Student: The target is a SocA domain-containing type II antitoxin protein from an unclassified Mesoplasma, possibly just one domain of it: MEIKKVSRPDILVVAKHLYERYKITELVTLHRVLYLLDQDYFNQTGAVLFKGDFDTWAFGSVSPRLFRYTEKYGKNFTKIDKLEDEDVIAFIKRDIKQYKDQPSYLLVKMTKESQPYIDAYEDLPFPYLSSNKIHFK

The starting design is a 91-residue minibinder: SKSYEEFKKELQKAIEEIVKEFKKIRKEYKGDFEKMEEKFEEELEKFKEKMIEFSGGKLDKRQERLLAFIVQALKIYTEGIIEELKEKEKQ

This is the structural model for those sequences.
Amino acid sequence: MEIKKVSRPDILVVAKHLYERYKITELVTLHRVLYLLDQDYFNQTGAVLFKGDFDTWAFGSVSPRLFRYTEKYGKNFTKIDKLEDEDVIAFIKRDIKQYKDQPSYLLVKMTKESQPYIDAYEDLPFPYLSSNKIHFK
Amino acid sequence: SKSYEEFKKELQKAIEEIVKEFKKIRKEYKGDFEKMEEKFEEELEKFKEKMIEFSGGKLDKRQERLLAFIVQALKIYTEGIIEELKEKEKQ
């Protein structure tokens, strides 16, 4: 039996989708929702939803790739490809319902209470900005 | 104006300082959430002013975007403090 490789969209493609389709336009919140979706997908399937790492910062998970993009280009995603992966689109549509109406402090709380975040942050004193990578397990 | 790397170093120091001020405010205004929120906002404005002054009164695009991100993250952090305390008062 042949096992097919599944190509995942880049995190910037998914970020664009959340920004434009779901109007998640506040960047801190955007990082948190991306993390939570990816964690949920991993918990359900053992695979990541998209390509892209997260670091632990004292105030929650941050994607270095998304951060560097918005640092350079702001909130302009016109250069980024549209999300076309139907399975990813469908998963996001179902899973985002639990997040899109939540206040940002609850999303941050959910992120910081998740085991992969806790494991990556370790013993770093708060409020340190950490570059430790988050690993789903 | 300051380099982006100098700005980031000063920003880290300023974050450490404002978090200490948030802890003092949390203790001093316990039970008065409206006043606590007012004091948090006051400190956030001071934090922004300090970073703008550090850069000579003007921020470039990268500095401005980094500062805006951190200010928003700090704002959310203070909202979390207030909500945690409100839950404790229910007991």

Where do they meet?

Tutor: Binder helix 3 lies across the target's Val28, Trp57, Phe59 and Phe67, reaching from target Glu71 to Tyr105. Helix 1 meets the target loop around Pro127. All structures and outcomes here come from computer predictions, not measurements. Each mutant is compared with the parent sequence, meaning the best design so far.

Student: In helix 3, Ile70 rests on target Trp57, and Ala73 on target Phe59. How does predicted affinity change with Ile70 to Asn and Ala73 to Asp?

Tutor: It rises, and this mutant becomes the parent sequence. Asn70 only grazes Trp57, but Asp73 touches target Val28 and Phe59 and forms a salt bridge with target Arg32. That charge pairing probably helps, though the substitutions come together.

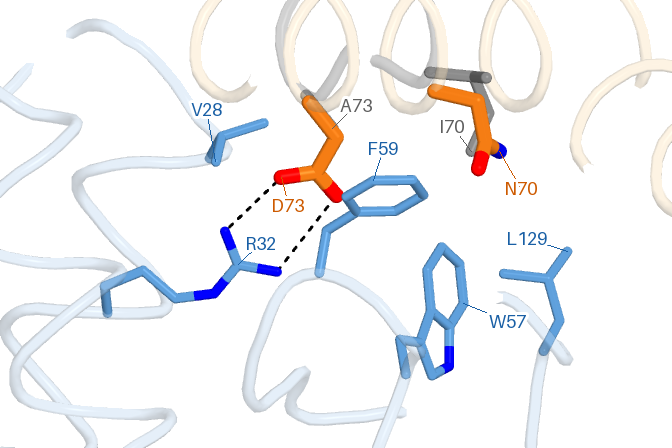
Ala73 to Asp and Ile70 to Asn near target Arg32, Trp57 and Phe59, with old side chains gray, new ones orange and target residues blue. Dashes in these pictures mark polar contacts in a single prediction; the text follows the consensus of the predictions, so the two can differ.

Student: Arg65 hydrogen-bonds to the target backbone at Glu71 and Lys72, Phe69 nestles among target Leu27, Val28, His31, Trp57, Val62 and Phe67, and Glu83 touches target Tyr105. Do Arg65 to Tyr, Phe69 to Val, Asp73 to Asn and Glu83 to Arg cost us anything?

Tutor: Yes, predicted binding drops. Tyr65 and Arg83 hydrogen-bond to target Thr70 and Tyr105 respectively, but Val69 reaches only Trp57 and Phe67, and Asn73 trades the salt bridge for a hydrogen bond. The emptier pocket and missing charge may both matter.

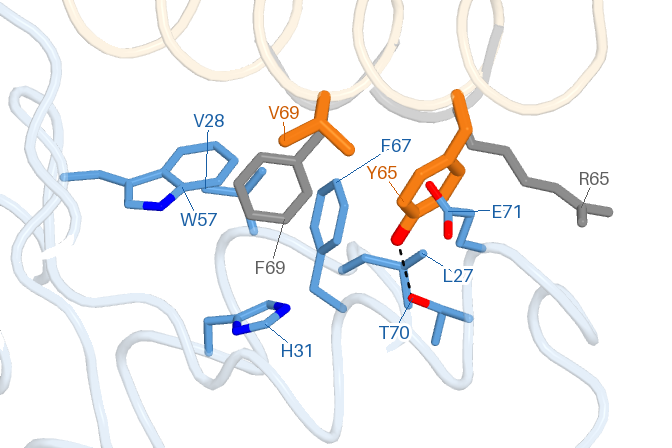
Phe69 to Val and Arg65 to Tyr beside target Trp57, Phe67 and Glu71.

Student: In helix 1, Tyr4 hydrogen-bonds to target Glu71, and Gln12 to the target backbone at Pro127 and Leu129. How do you rate Tyr4 to Thr, Gln12 to Glu, Phe69 to Val and Asp73 to Glu?

Tutor: This mutant probably underperforms the parent sequence. Glu73 keeps the salt bridge, but Thr4 and Glu12 lose those hydrogen bonds, and Val69 touches only target Phe67. Valine again looks too small for the pocket.

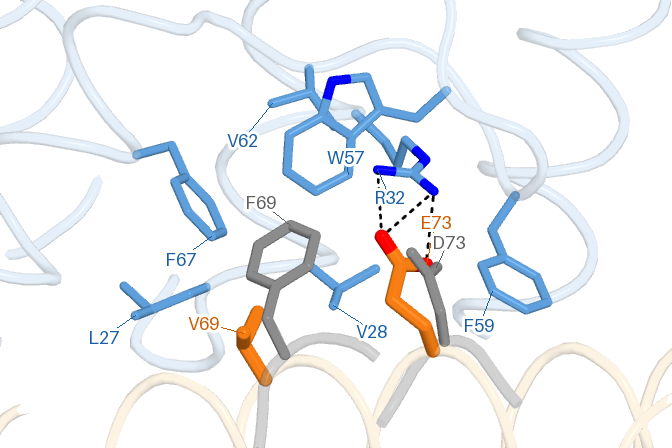
Phe69 to Val and Asp73 to Glu near target Arg32, Trp57 and Phe67.

Student: Ile15 lies against target Phe59 and Pro127. After Ile15 to Leu, with Phe69 to His in the pocket, how does binding compare?

Tutor: It is predicted to be comparable, so the parent sequence stays. Leu15 touches target Phe59 and Leu129, while His69 retains target Val28, Trp57 and Phe67. A flat aromatic ring may preserve enough of the fit.

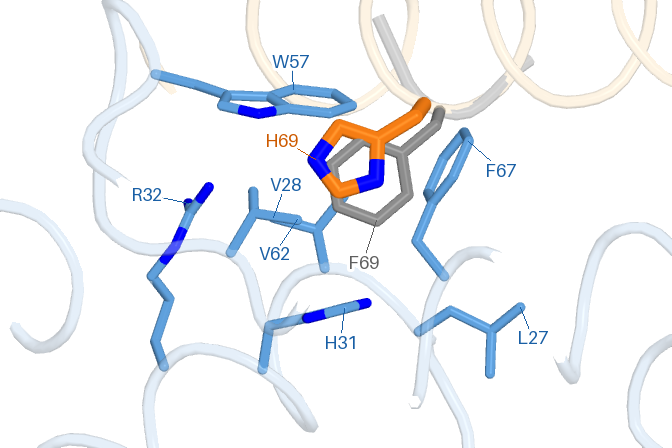
Phe69 to His among target Val28, Trp57 and Phe67.

Student: Glu16 touches target Pro127, and Arg62 forms a salt bridge with target Glu71. Which way does binding move with Glu16 to Ala, Arg62 to Ala, Phe69 to Met and Asp73 to Glu?

Tutor: Downward, in the prediction. Glu73 still pairs with target Arg32, but Ala62 cannot form a salt bridge, Ala16 hardly reaches Pro127, and Met69 misses target Leu27 and Val62. Several small losses may add up.

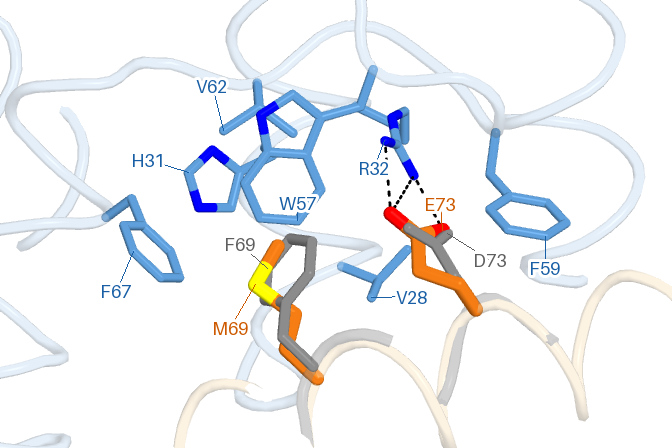
Phe69 to Met and Asp73 to Glu near target His31, Arg32 and Trp57.

Student: Val19 joins Gln12 and Glu16 at the target loop, touching Phe126 and Pro127, while Glu84 grazes target Lys109. What do Gln12 to Leu, Glu16 to Leu, Val19 to Ala and Glu84 to Tyr do to predicted affinity?

Tutor: It falls sharply. Leu16 keeps Pro127, but Leu12's side chain cannot hydrogen-bond to the loop, Ala19 loses Phe126, and Tyr84 finds no stable partner. The loop seems to need polar contacts as well as hydrophobic ones.

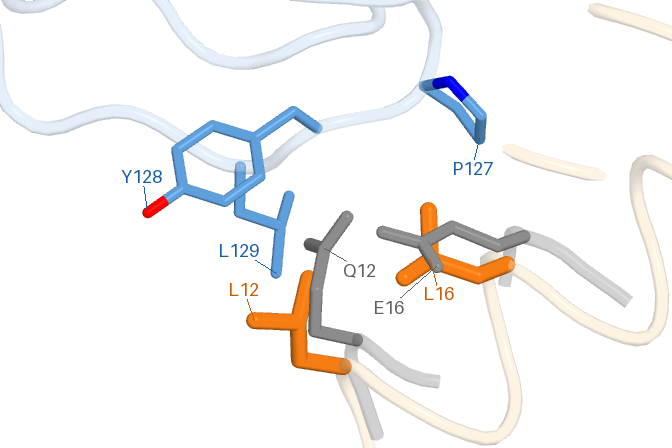
Gln12 to Leu and Glu16 to Leu beside target Pro127, Tyr128 and Leu129.

Student: Along helix 3, Leu66 touches target Trp57 and Phe67; Gln72, target Glu26 and Val28; Ile76, target Val28, Ser104, Tyr105 and Val108; and Tyr77, target Phe59 and Phe126. Is there a cost to Leu66 to Tyr, Gln72 to Lys, Ile76 to Val and Tyr77 to His?

Tutor: No, predicted binding improves, and this becomes the parent sequence. Tyr66 and Lys72 keep the same partners, Val76 loses Val28, His77 loses Phe126, and binder Glu79 touches Tyr105. The contacts don't readily explain the gain, though tyrosine may suit its aromatic neighbors, and lysine the acidic Glu26.

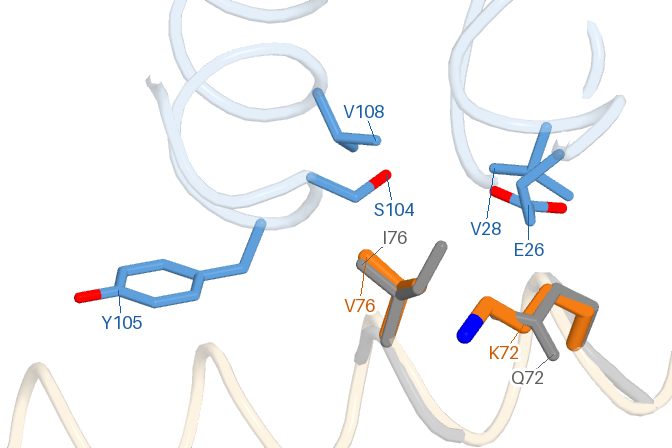
Ile76 to Val and Gln72 to Lys near target Glu26, Val28 and Tyr105.

Student: Ile15 now touches target Phe59, Pro127 and Leu129, while Lys24 has no lasting target contact. How do Ile15 to Leu and Lys24 to Ala fare?

Tutor: The mutant probably matches the parent sequence, which stays. Leu15 loses Pro127 but keeps the others, and Ala24 stays clear of the target. Either hydrophobic isomer seems adequate at 15.

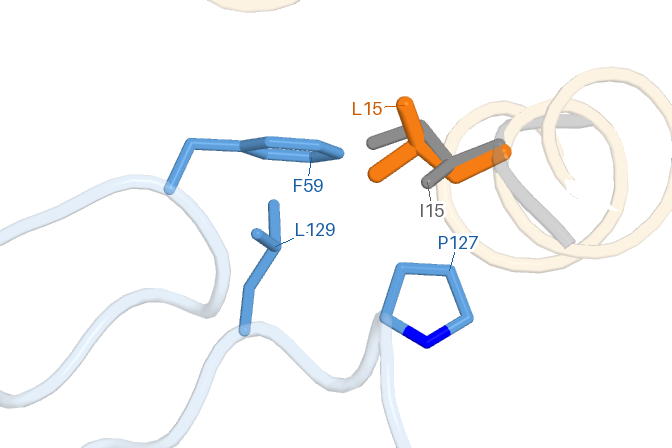
Ile15 to Leu beside target Phe59, Pro127 and Leu129.

Student: Leu74 and His77 both rest on target Phe59. How does binding compare after Leu74 to Phe and His77 to Gln?

Tutor: It is predicted to be weaker. Both still touch Phe59, and Gln77 adds hydrogen bonds to its backbone and to target Lys112. The contacts leave this loss unexplained.

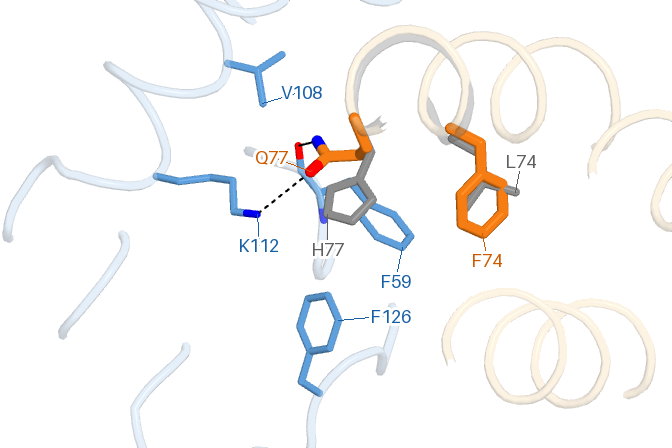
His77 to Gln and Leu74 to Phe near target Phe59 and Lys112.

Student: Asp73 pairs with target Arg32, and Val76 sits against target Ser104, Tyr105 and Val108. Where does binding go with Asp73 to Asn and Val76 to Met?

Tutor: Steeply downward, by the prediction. Asn73 holds Arg32 through a hydrogen bond alone, and Met76 swaps Tyr105 for target Val28. The lost charge is a likely cause, but the longer methionine may contribute.

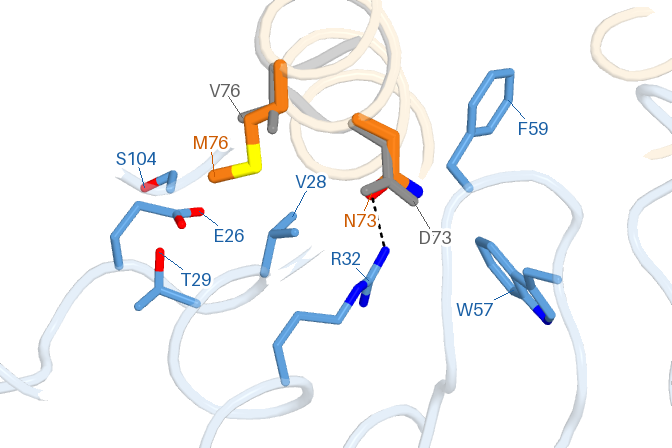
Val76 to Met and Asp73 to Asn near target Val28, Arg32 and Ser104.

Student: What happens to predicted affinity if Val76 to Met comes instead with His77 to Phe, next to target Phe59?

Tutor: It falls, though less steeply. Phe77 adds target Phe126, while Met76 again loses target Tyr105. Methionine may fit poorly, and the milder drop with Asp73 intact suggests that its charge matters.

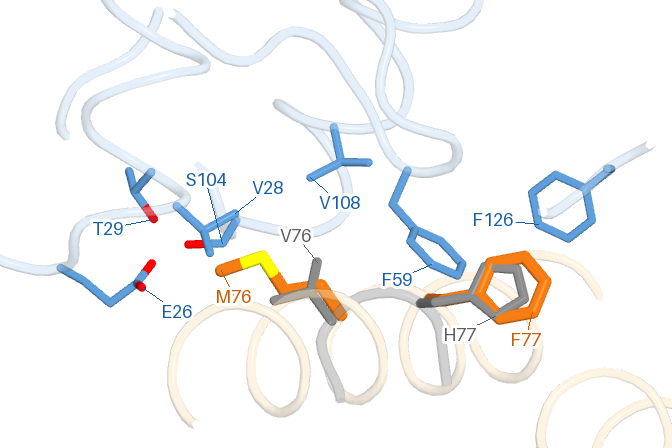
Val76 to Met and His77 to Phe near target Val28, Phe59 and Phe126.

Student: Arg65 holds the target backbone, Lys72 lies by target Glu26, His77 by target Phe59, and Glu84 near target Lys109. Do Arg65 to Asn, Lys72 to Ile, His77 to Val and Glu84 to Tyr cost binding?

Tutor: Yes, some predicted binding is lost. Ile72 and Val77 keep their neighbors and Tyr84 makes no lasting contact. Asn65 touches target Glu71 without the backbone hydrogen bonds, probably because it is too short. Removing the positive charge beside Glu26 could also hurt.

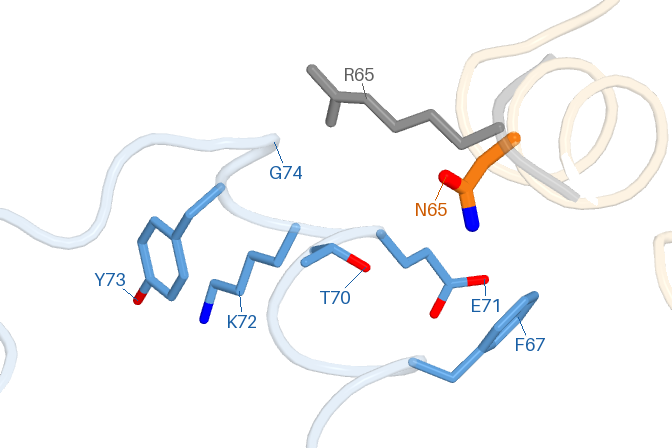
Arg65 to Asn beside target Glu71 and Lys72.

Student: Val19 touches the target loop, while Asp73, Val76 and His77 face target Arg32, Tyr105 and Phe59. How do you rate Val19 to Ile, Asp73 to Trp, Val76 to Ser and His77 to Met?

Tutor: This mutant probably underperforms by a wide margin. Trp73 spreads toward target Trp57 and Ala58 with no salt bridge, Ser76 hydrogen-bonds to Arg32, and Met77 keeps Phe59. The binder shifts, with Ile19 only brushing the loop and Gln12 losing its hold there. Tryptophan's bulk may force that movement.

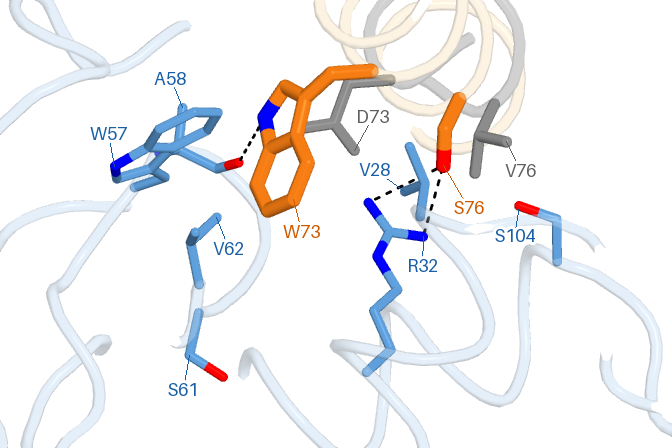
Asp73 to Trp and Val76 to Ser near target Arg32, Trp57 and Ala58.

Student: Glu16 touches target Pro127 and Leu74 target Phe59, while Gly80 and Glu84 skim target Tyr105 and Lys109. How does binding compare after Glu16 to Lys, Leu74 to Tyr, Gly80 to Arg and Glu84 to Gln?

Tutor: It is predicted to be much weaker. Tyr74 keeps Phe59, but Lys16 and Gln84 have no stable contact, and Gln12 loses its bond to Pro127. Arg80 presses against Tyr105, Lys109 and target Lys112, where like charges probably repel.

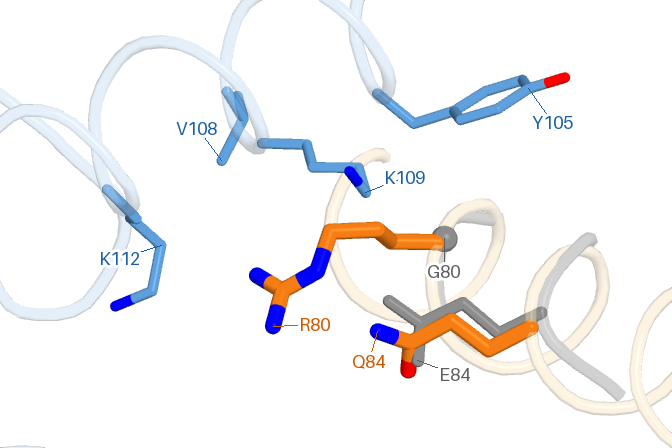
Gly80 to Arg and Glu84 to Gln near target Tyr105, Lys109 and Lys112.

Student: Lys72 touches target Glu26 and Val28, and Glu84 grazes target Lys109. Which direction does binding take with Lys72 to Arg and Glu84 to Tyr?

Tutor: No clear change is predicted, so the parent sequence stays. Arg72 gains a salt bridge with Glu26, Tyr84 has no stable partner, and Val76 loses target Val108. Either positive residue seems acceptable at 72.

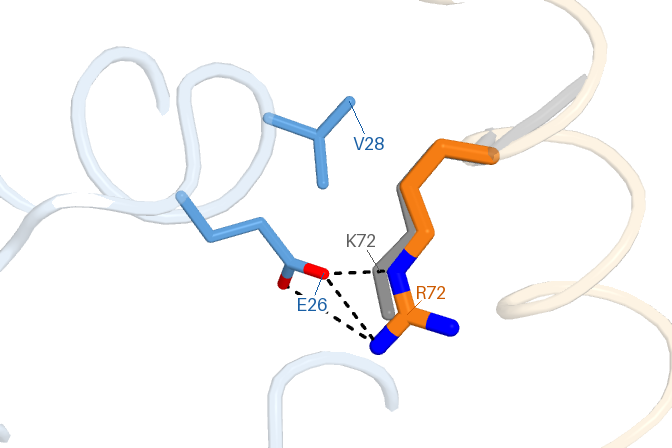
Lys72 to Arg beside target Glu26 and Val28.

Student: Leu11 brushes target Leu129, Glu16 touches target Pro127, Arg62 pairs with target Glu71, and His77 meets target Phe59. How does predicted affinity respond to Leu11 to Trp, Glu16 to Trp, Arg62 to Asn and His77 to Gln?

Tutor: It falls sharply. Trp11 gains nothing, and although Trp16 reaches target Tyr128 and Gln77 bonds to Phe59's backbone, Asn62 loses the salt bridge and Gln12 its backbone hydrogen bonds. Bulk on helix 1 may push the loop away.

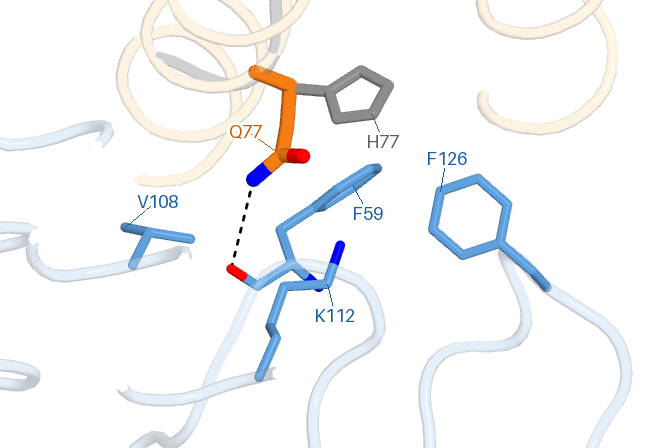
His77 to Gln near target Phe59 and Lys112.

Student: Ile15, Asp73 and His77 all touch target Phe59, and Phe69 fills its pocket. Is there a cost to Ile15 to Trp, Phe69 to Tyr, Asp73 to Phe and His77 to Leu?

Tutor: Yes, a large predicted one. No reliable binding arrangement emerges, so the new contacts are unknown. Crowding and the removal of Asp73's charge are plausible causes.

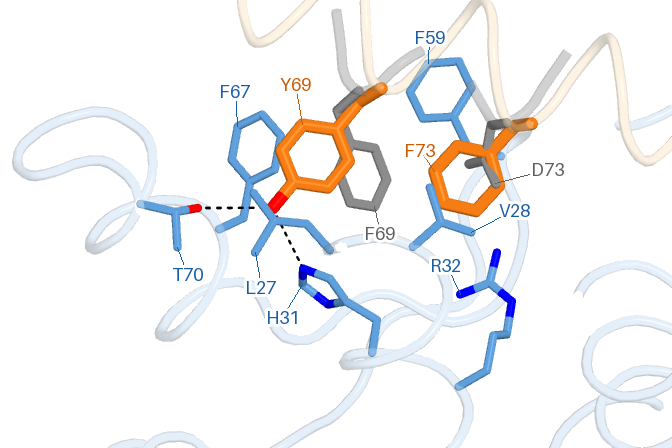
Phe69 to Tyr and Asp73 to Phe, with target His31, Arg32, Phe59 and Phe67.

Student: So which design is best overall?

Tutor: The one carrying Leu66 to Tyr, Ile70 to Asn, Gln72 to Lys, Ala73 to Asp, Ile76 to Val and Tyr77 to His. It has a confidently modelled interface and is predicted to bind better than the starting design: SKSYEEFKKELQKAIEEIVKEFKKIRKEYKGDFEKMEEKFEEELEKFKEKMIEFSGGKLDKRQERYLAFNVKDLKVHTEGIIEELKEKEKQ

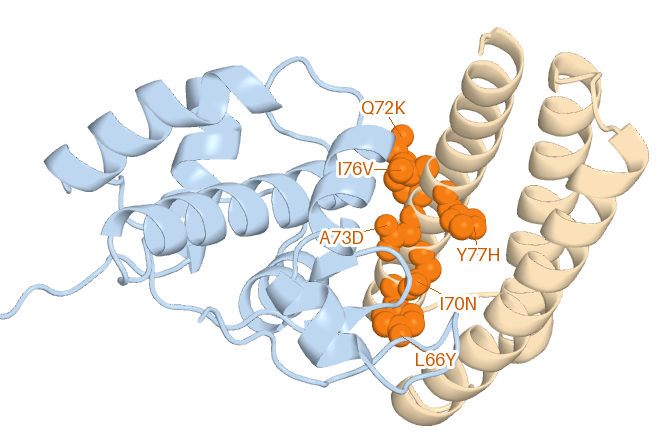
The final complex, with the target pale blue, the binder pale orange and side chains that differ from the start as orange spheres.

Student: What does this target want from a binder?

Tutor: Substitutions come in groups, so individual roles are inferred. On binder helix 3, the predictions favor aspartate at 73 facing target Arg32, and phenylalanine or perhaps histidine at 69 by target Trp57 and Phe67. They favor arginines at 62 and 65 near target Glu71, tyrosine at 66, a positive residue at 72, compact valine at 76, and Leu74 and His77 against target Phe59. On helix 1, they favor Gln12 bonded to the target loop's backbone, with modest hydrophobic side chains at 15 and 19.

They disfavor valine at 69, a neutral or bulky replacement for Asp73, methionine at 76, positive charge at 80 beside the target's lysines, and large rings on helix 1 where it meets the loop.